The binder, an antibody Fv, covered a mostly helical face of actinorhodin polyketide synthase from Actinomycetes. On this face, exposed isoleucine and leucine side chains lay among charged residues, with loops running alongside. The target sequence may represent a single domain of the synthase.

Target sequence: MPGSSPFTLDHLRATLRAAAGADDISSLEGAIDDTEFVSLGYDSIALLETTSRIEREWSVSLDEQAMAAASTPRELVALVNAHLSAKTP

Starting Fv: VH: EVKLEESGGGLVQPGGSMKLSCAASGFTFSDYFMNWVRQSPEKGLEWVAEIFNKANNYAIYYAESVKERFTILRDDSKSSVYLQMNSLRAEDTGIYYCSRQGYGGGSRSSKGMDVWGAGTTVTVSS VL: DIQMTQSPTSLSASVGETVTITCRTSENMNAIYTWYQQKQGKSPQVLVYNINNLADGVPSRFSGSGSGTQYSLKINSLQPEDFGTYYCQHRFFYAITFGGGTKLEIK

The structures and the changes in binding described here were all predicted by computation, and none was observed experimentally. Binder residues carry H: for the heavy chain or L: for the light chain, target residues have no prefix, and numbering is sequential along each chain.

At the start, CDR-H3 lay over I45 and E49 and reached the loop around G41. CDR-H2 met L48, E49 and R56, CDR-L1 rested on D43 to I45, and CDR-L3 extended from S44 to A68. Each variant was built from and compared with the incumbent, the best design up to that point, beginning with the starting Fv.

## Variant 1: H:R108G and L:I32V

With H:R108G and L:I32V, predicted affinity fell sharply. In the incumbent, H:R108 of CDR-H3 lay against A20, G41 and Y42 and hydrogen-bonded to the backbone of D24 and L40, while L:I32 of CDR-L1 covered D43, S44 and I45. The variant could not be placed reliably on the target. Losing the whole arginine side chain was the bigger chemical change, but the shorter valine may also have contributed.

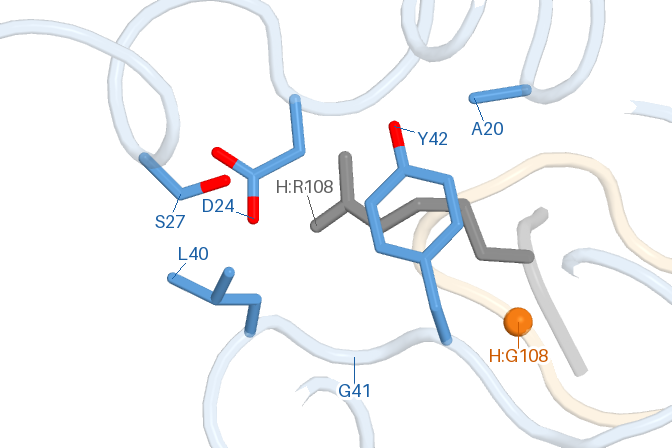
H:R108G is shown near A20, D24, L40, G41 and Y42, with the old side chain in gray, the new one in orange and target residues in blue. Only one of the repeated predictions is pictured each time, with dashes for its possible hydrogen bonds; only those that persist from model to model count as bonds in the text.

## Variant 2: H:R108N and H:S109D

The neighboring swaps H:R108N and H:S109D were predicted to be strongly deleterious, and no dependable binding mode emerged. Asparagine can donate hydrogen bonds, but it probably lacked the reach of arginine. H:S109 had only grazed D43, and an aspartate there could have brought like charges together.

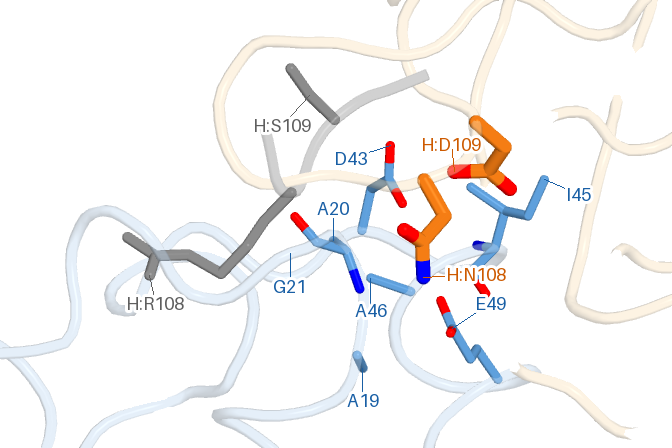
H:R108N and H:S109D are shown near A20, D43, I45 and E49, with the variant superimposed on the earlier design's pose.

## Variant 3: H:Y103W and H:S110A

Combining H:Y103W with H:S110A in CDR-H3 gave a variant that ranked worse. H:Y103 had rested on I45, A46 and E49 and hydrogen-bonded to E49, and H:S110 had bonded to D43 through its backbone. The new pose was uncertain. Alanine retains that backbone, whereas tryptophan adds bulk and lacks the hydroxyl, so the ring was a plausible but unproven culprit.

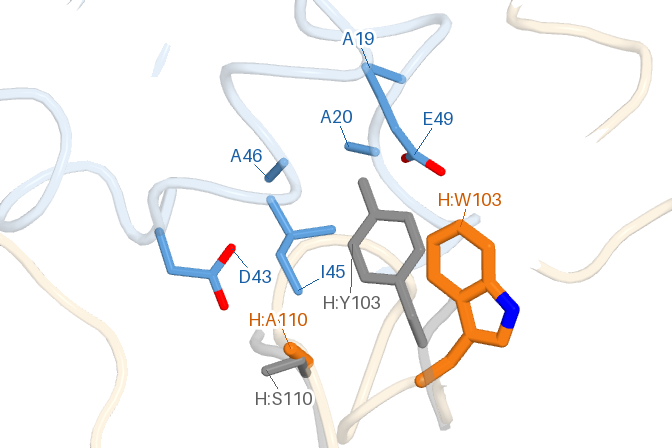
H:Y103W and H:S110A are shown with D43, I45, A46 and E49.

## Variant 4: H:G104T and L:R91L

The variant carrying H:G104T and L:R91L underperformed in silico. H:G104 had made no lasting contact with the target, and L:R91 of CDR-L3 had leaned on I45. Leucine would seem a natural partner for isoleucine, yet the complex could not be modelled with confidence. Either swap might have altered the shape of a loop, and the contacts did not settle the cause.

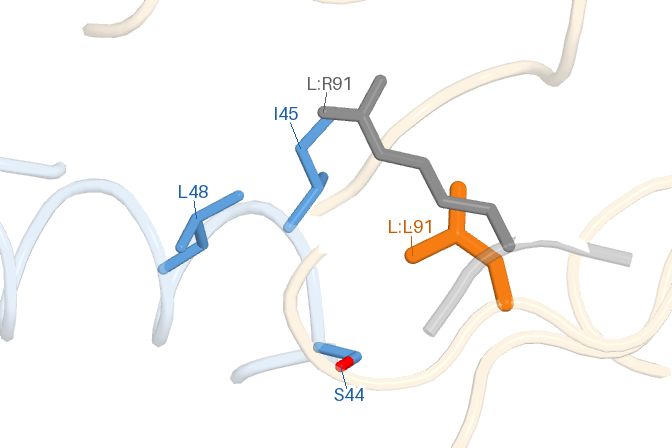
L:R91L is shown beside S44, I45 and L48.

## Variant 5: H:Q101E and L:A95T

Predicted affinity rose with H:Q101E and L:A95T. Glutamate at H:101 in CDR-H3 stayed against I45, as glutamine had. In CDR-L3, where alanine had merely brushed E64, L:T95 hydrogen-bonded to it through both side chain and backbone. A hydroxyl suits a carboxylate, making threonine the more visible explanation, although the swaps were not tested apart. Both were carried forward in the new incumbent.

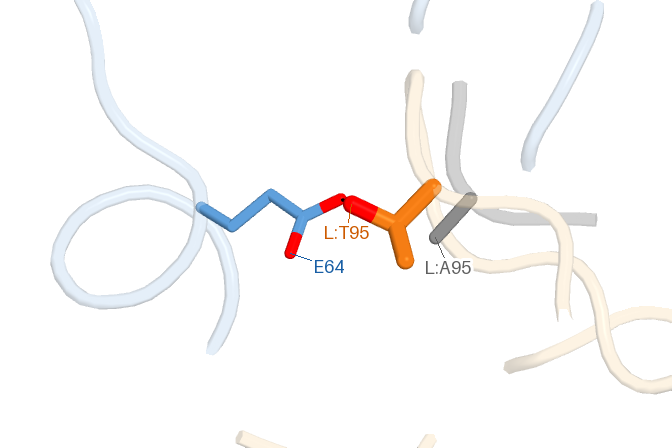
L:A95T is shown next to E64.

## Variant 6: H:N56D

H:N56D, alone in CDR-H2, was predicted to be beneficial. In the incumbent, the asparagine had hydrogen-bonded to E49 and R53 and, through its backbone, to R56. Aspartate gave up those bonds but formed a salt bridge with R53. It still lay against E49, now with like charges close together, so the attraction to R53 apparently outweighed that repulsion. This variant became the incumbent.

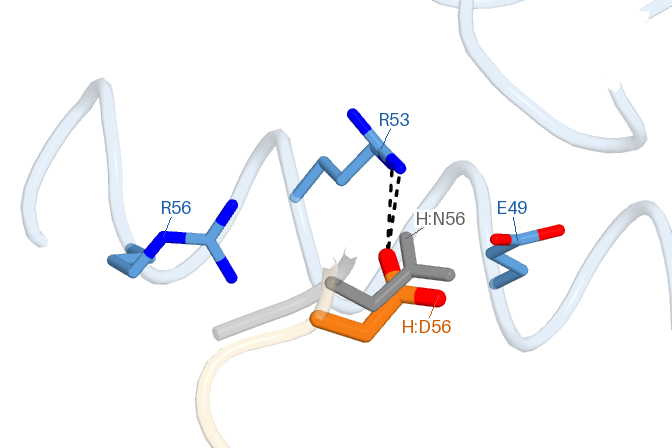
H:N56D is shown among E49, R53 and R56.

## Variant 7: H:A59T and H:S109R

Adding H:A59T and H:S109R made the Fv more likely to bind, by the model. In CDR-H2, H:A59 had only skimmed S52, and threonine found no steady partner. H:R109 exchanged the serine's faint contact with D43 for a hydrogen bond to the backbone of V38, while H:R108 lost a bond it had been making to S27. Arginine's reach and positive charge plausibly suited this acidic neighborhood, though its effect was not isolated. Both swaps were kept in the incumbent.

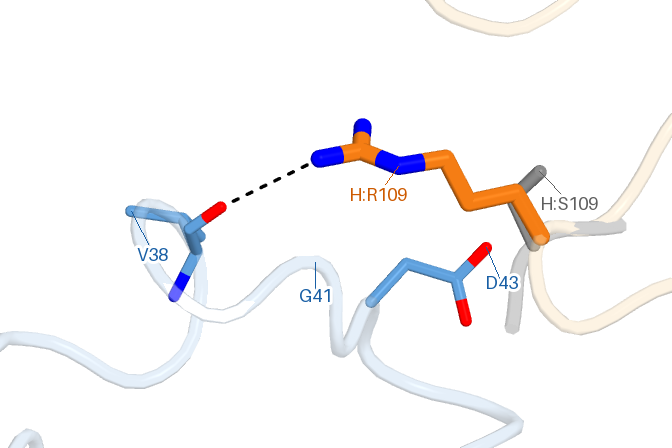
H:S109R is shown with V38, G41 and D43.

## Variant 8: L:R91K and L:F92V

The CDR-L3 pair L:R91K and L:F92V ranked far worse. L:R91 had lain against I45 and L:F92 against E64 and A68, but the variant had no trustworthy pose. Lysine preserved the charge without the flat guanidinium group, and valine offered much less surface than phenylalanine. Either loss could have loosened the loop's fit.

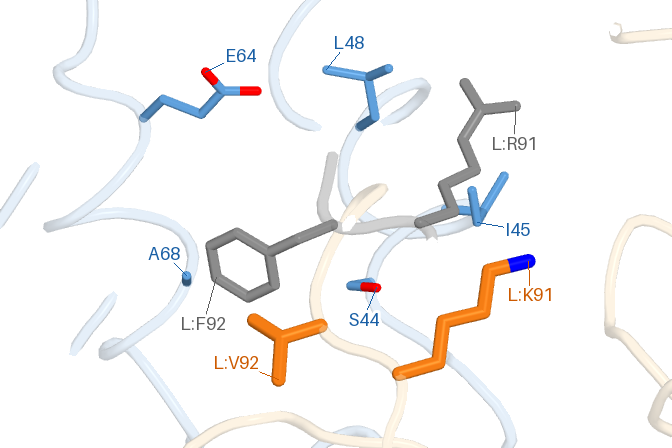
L:F92V and L:R91K are shown near I45, L48, E64 and A68.

## Variant 9: H:Y103V and L:T95N

H:Y103V with L:T95N brought a large fall in predicted affinity. Valine lost the tyrosine's packing on I45, A46 and E49, along with its hydrogen bonds to E49 and the backbone of A19. L:N95 still bonded to E64, but no longer through its backbone. L:Y94 also lost its backbone bond to E64, and L:F93 its packing there. A new contact between H:F52 and E49 evidently did not offset the losses in both loops.

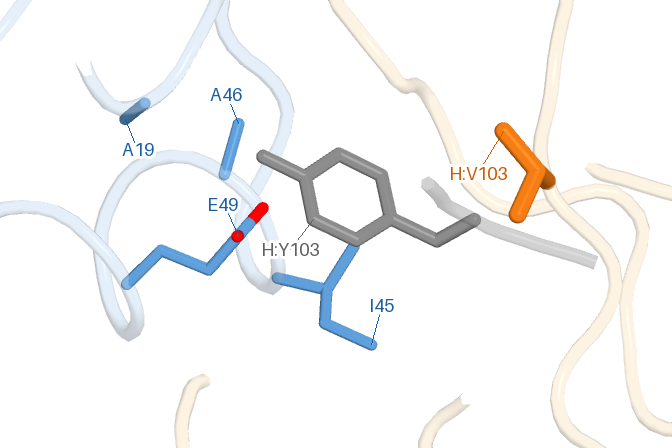
H:Y103V is shown with A19, I45, A46 and E49.

## Variant 10: H:Y103F and H:S110N

After H:Y103F and H:S110N, the Fv was much less likely to bind, by the model. Phenylalanine kept the aromatic ring yet held no steady contact, suggesting that the tyrosine hydroxyl had helped to seat it. H:N110 lost the backbone bond to D43 and pressed on I45 instead, while H:F33 and H:E101 came away from I45 and L:I32 from S44. Crowding by the asparagine was therefore another possible cause.

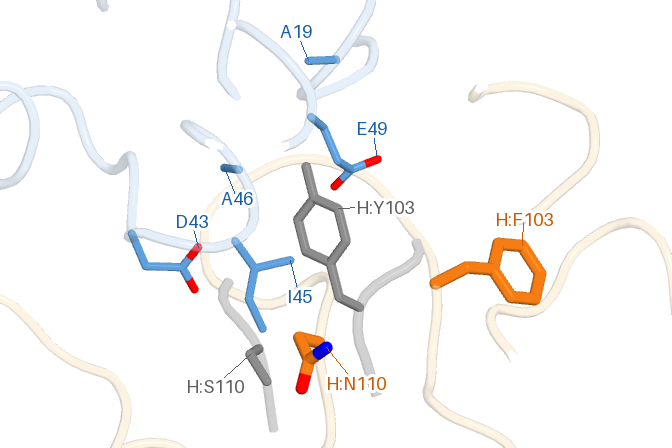
H:Y103F and H:S110N are shown with A19, D43, I45, A46 and E49.

## Variant 11: H:F52D

On its own, H:F52D in CDR-H2 was predicted to be highly deleterious. Phenylalanine had covered L48, whereas aspartate engaged nothing consistently. The salt bridge of H:D56 moved from R53 to R56, H:F33 left E49, and L:Y94 lost its backbone bond to E64. A small, charged side chain was probably a poor cover for the exposed leucine, and the disturbance reached both chains.

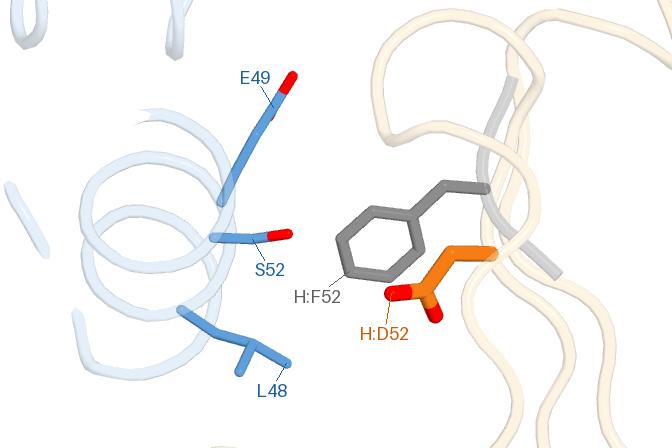
H:F52D is shown near L48, E49 and S52.

## Variant 12: L:I32Y

The single swap L:I32Y underperformed by a wide margin in silico. Isoleucine had fitted against D43, S44 and I45, where the target's loop enters a helix. Tyrosine retained only D43. Despite its size it engaged less of the site, most likely because a long, flat ring could not settle where the compact branched side chain had.

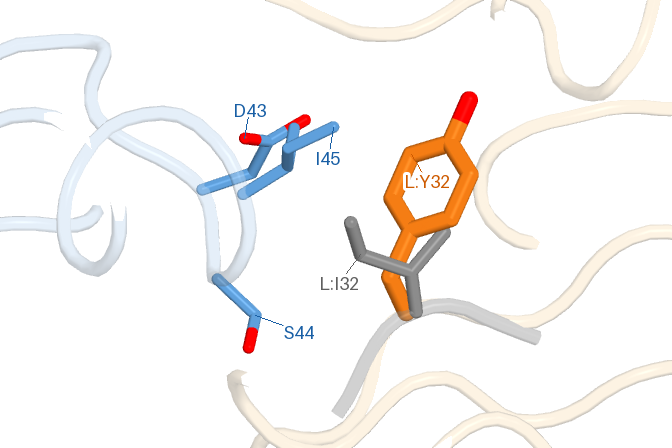
L:I32Y is shown against D43, S44 and I45.

## Variant 13: H:S110A and L:I32G

Together, H:S110A and L:I32G ranked much worse than the incumbent. H:A110 kept the backbone bond to D43 and added packing on I45. L:G32, however, was left just grazing S44, and L:F93 lost its backbone bond to that serine. The contacts pointed to the missing isoleucine, which with variant 12 suggested that L:32 needed a side chain of intermediate size.

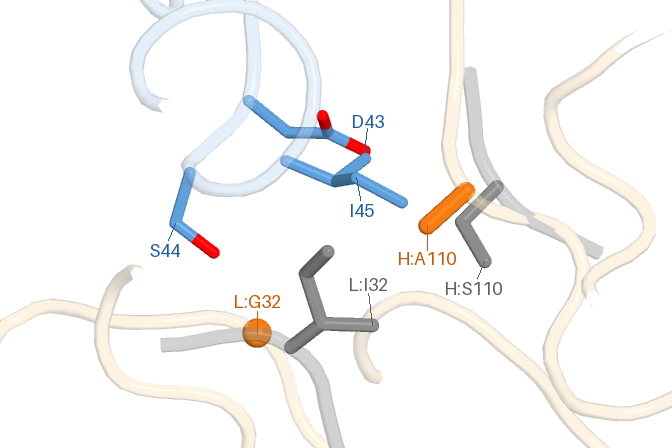
H:S110A and L:I32G are shown with D43, S44 and I45.

## Variant 14: L:F93Q and L:Y94P

Predicted affinity fell steeply with L:F93Q and L:Y94P. In CDR-L3, L:F93 had packed on L47, L48, E64 and M67 and bonded to S44 through its backbone, while L:Y94 had covered L48 and E64 and made a backbone bond to E64. The Fv adopted a different pose, with L:Q93 at E36 and S39 and L:P94 lacking a steady contact. Removing both rings, along with the backbone NH that proline lacks, probably undid the hold on the hydrophobic patch.

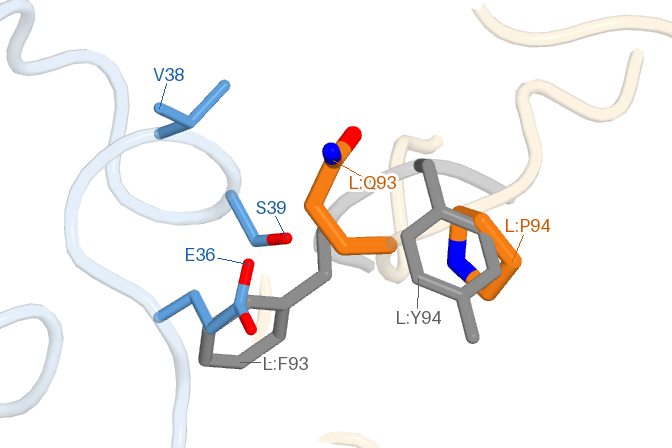
L:F93Q and L:Y94P are shown near E36, V38 and S39, with the old binder superimposed on the new pose.

## Variant 15: H:S110Q and L:Y94M

The swaps H:S110Q and L:Y94M made binding far less likely, by the model, and left the pose unresolved. Glutamine may have been too large where H:S110 had bonded to D43. Methionine, though hydrophobic, may not have reproduced the tyrosine's flat contact with L48 and E64. The two effects could not be separated.

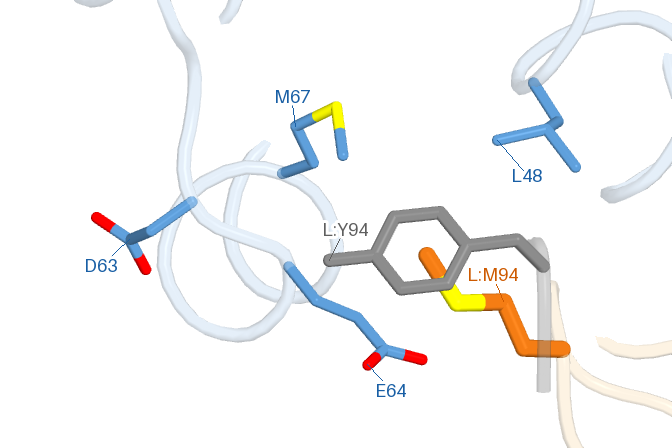
L:Y94M is shown near L48, D63, E64 and M67.

## Variant 16: H:D56R and H:R109S

Pairing H:D56R with the reversion H:R109S was predicted to be markedly deleterious. H:R56 formed a salt bridge with E49, replacing the repulsion there, but gave up the bridge to R53. H:S109 lost the bond to V38 and only brushed D43. H:R108 regained S27, while H:F33 lost E49. Both swaps removed interactions acquired earlier, and pairing with E49 evidently did not make up for the combined loss.

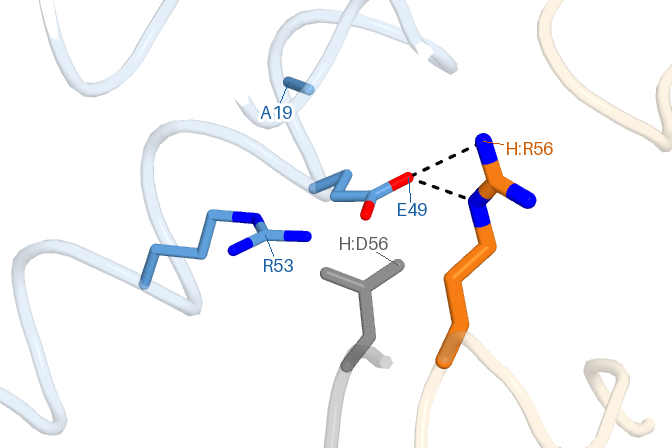
H:D56R is shown with A19, E49 and R53.

## Variant 17: H:N57D and L:R91L

H:N57D with L:R91L badly underperformed in silico. H:N57 of CDR-H2 had rested against R56, so aspartate might have been expected to form a salt bridge, but no reliable complex was obtained. L:R91L, which changed a contact with I45, had also appeared in variant 4 with an uncertain pose. That recurrence cast suspicion on the leucine without clearing the aspartate.

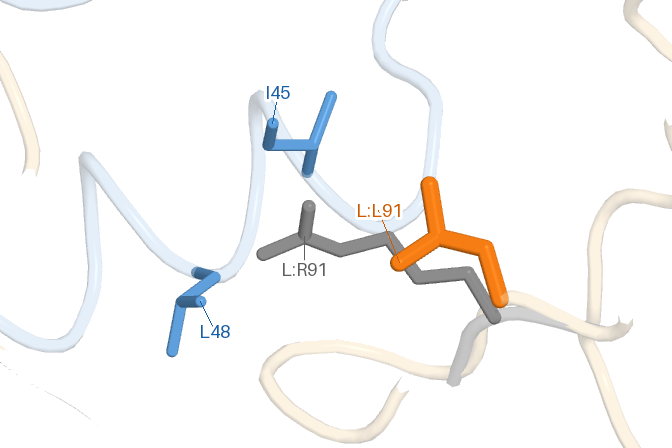
L:R91L is shown near I45 and L48, with the variant superimposed on the earlier design's pose.

## Variant 18: H:D56A and L:F92L

A variant with H:D56A and L:F92L ranked far worse. Alanine stayed against E49 without the charge conflict but could not bridge to R53. L:L92 kept E64 and lost A68, which L:F93 picked up, while both L:I32 and L:F93 lost their contacts with S44. The missing salt bridge and the shifted light-chain contacts could each have mattered.

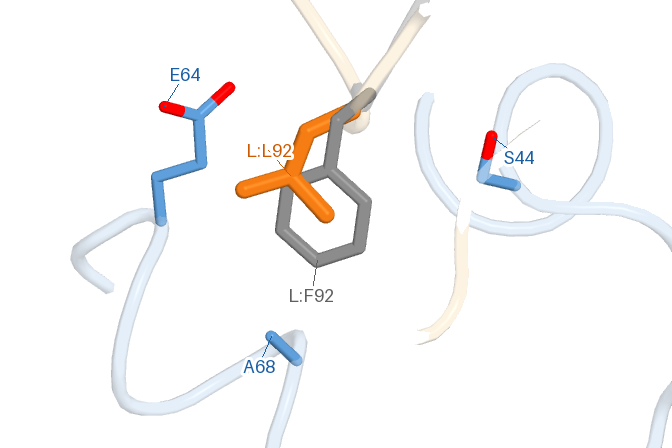
L:F92L is shown with S44, E64 and A68.

## What the target wanted from a binder

The best design overall was variant 7, which carried H:N56D, H:A59T, H:Q101E, H:S109R and L:A95T. It ranked far better than the starting Fv, and its interface was predicted with confidence.

Final Fv: VH: EVKLEESGGGLVQPGGSMKLSCAASGFTFSDYFMNWVRQSPEKGLEWVAEIFNKADNYTIYYAESVKERFTILRDDSKSSVYLQMNSLRAEDTGIYYCSREGYGGGSRRSKGMDVWGAGTTVTVSS VL: DIQMTQSPTSLSASVGETVTITCRTSENMNAIYTWYQQKQGKSPQVLVYNINNLADGVPSRFSGSGSGTQYSLKINSLQPEDFGTYYCQHRFFYTITFGGGTKLEIK

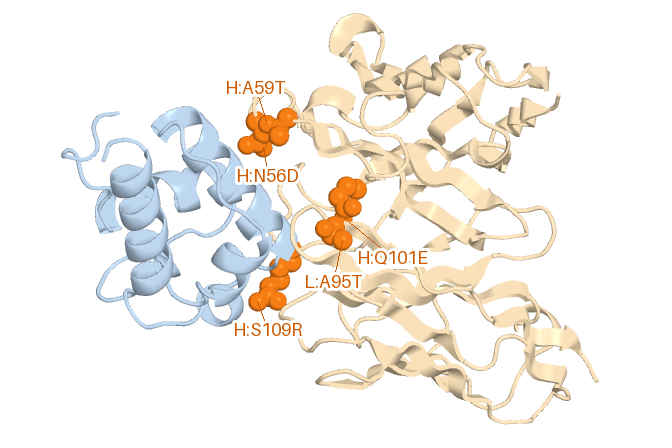
The whole final complex is shown with the target in pale blue, the binder in pale orange and the side chains that differ from the start as orange spheres.

The predictions favored close hydrophobic cover over I45 and L48. The aromatics H:F52, H:Y61, L:F93 and L:Y94 surrounded L48, while H:F33, H:E101, H:Y103, L:I32 and L:R91 met I45, and L:F92 extended the cover to A68. Single swaps gave the firmest evidence, favoring phenylalanine over aspartate at H:52 and compact isoleucine over tyrosine at L:32.

Around this core, the model favored polar groups matched to particular partners. The clearest was aspartate at H:56, facing R53. Paired swaps supported, less directly, threonine at L:95 for E64, tyrosine at H:103 for E49 and the A19 backbone, and long arginines at H:108 and H:109 for the backbone near D24, G41 and V38. The separate contributions of H:E101 and H:T59 remained unknown.

The predictions argued against putting an acid over L48, greatly enlarging or shrinking L:32, and replacing the CDR-L3 aromatics or L:R91. Larger side chains at H:110, whose backbone bonded to D43, were also suspect. Most of these warnings came from paired swaps, but together they favored keeping the core's shape and adding polar contacts at its rim.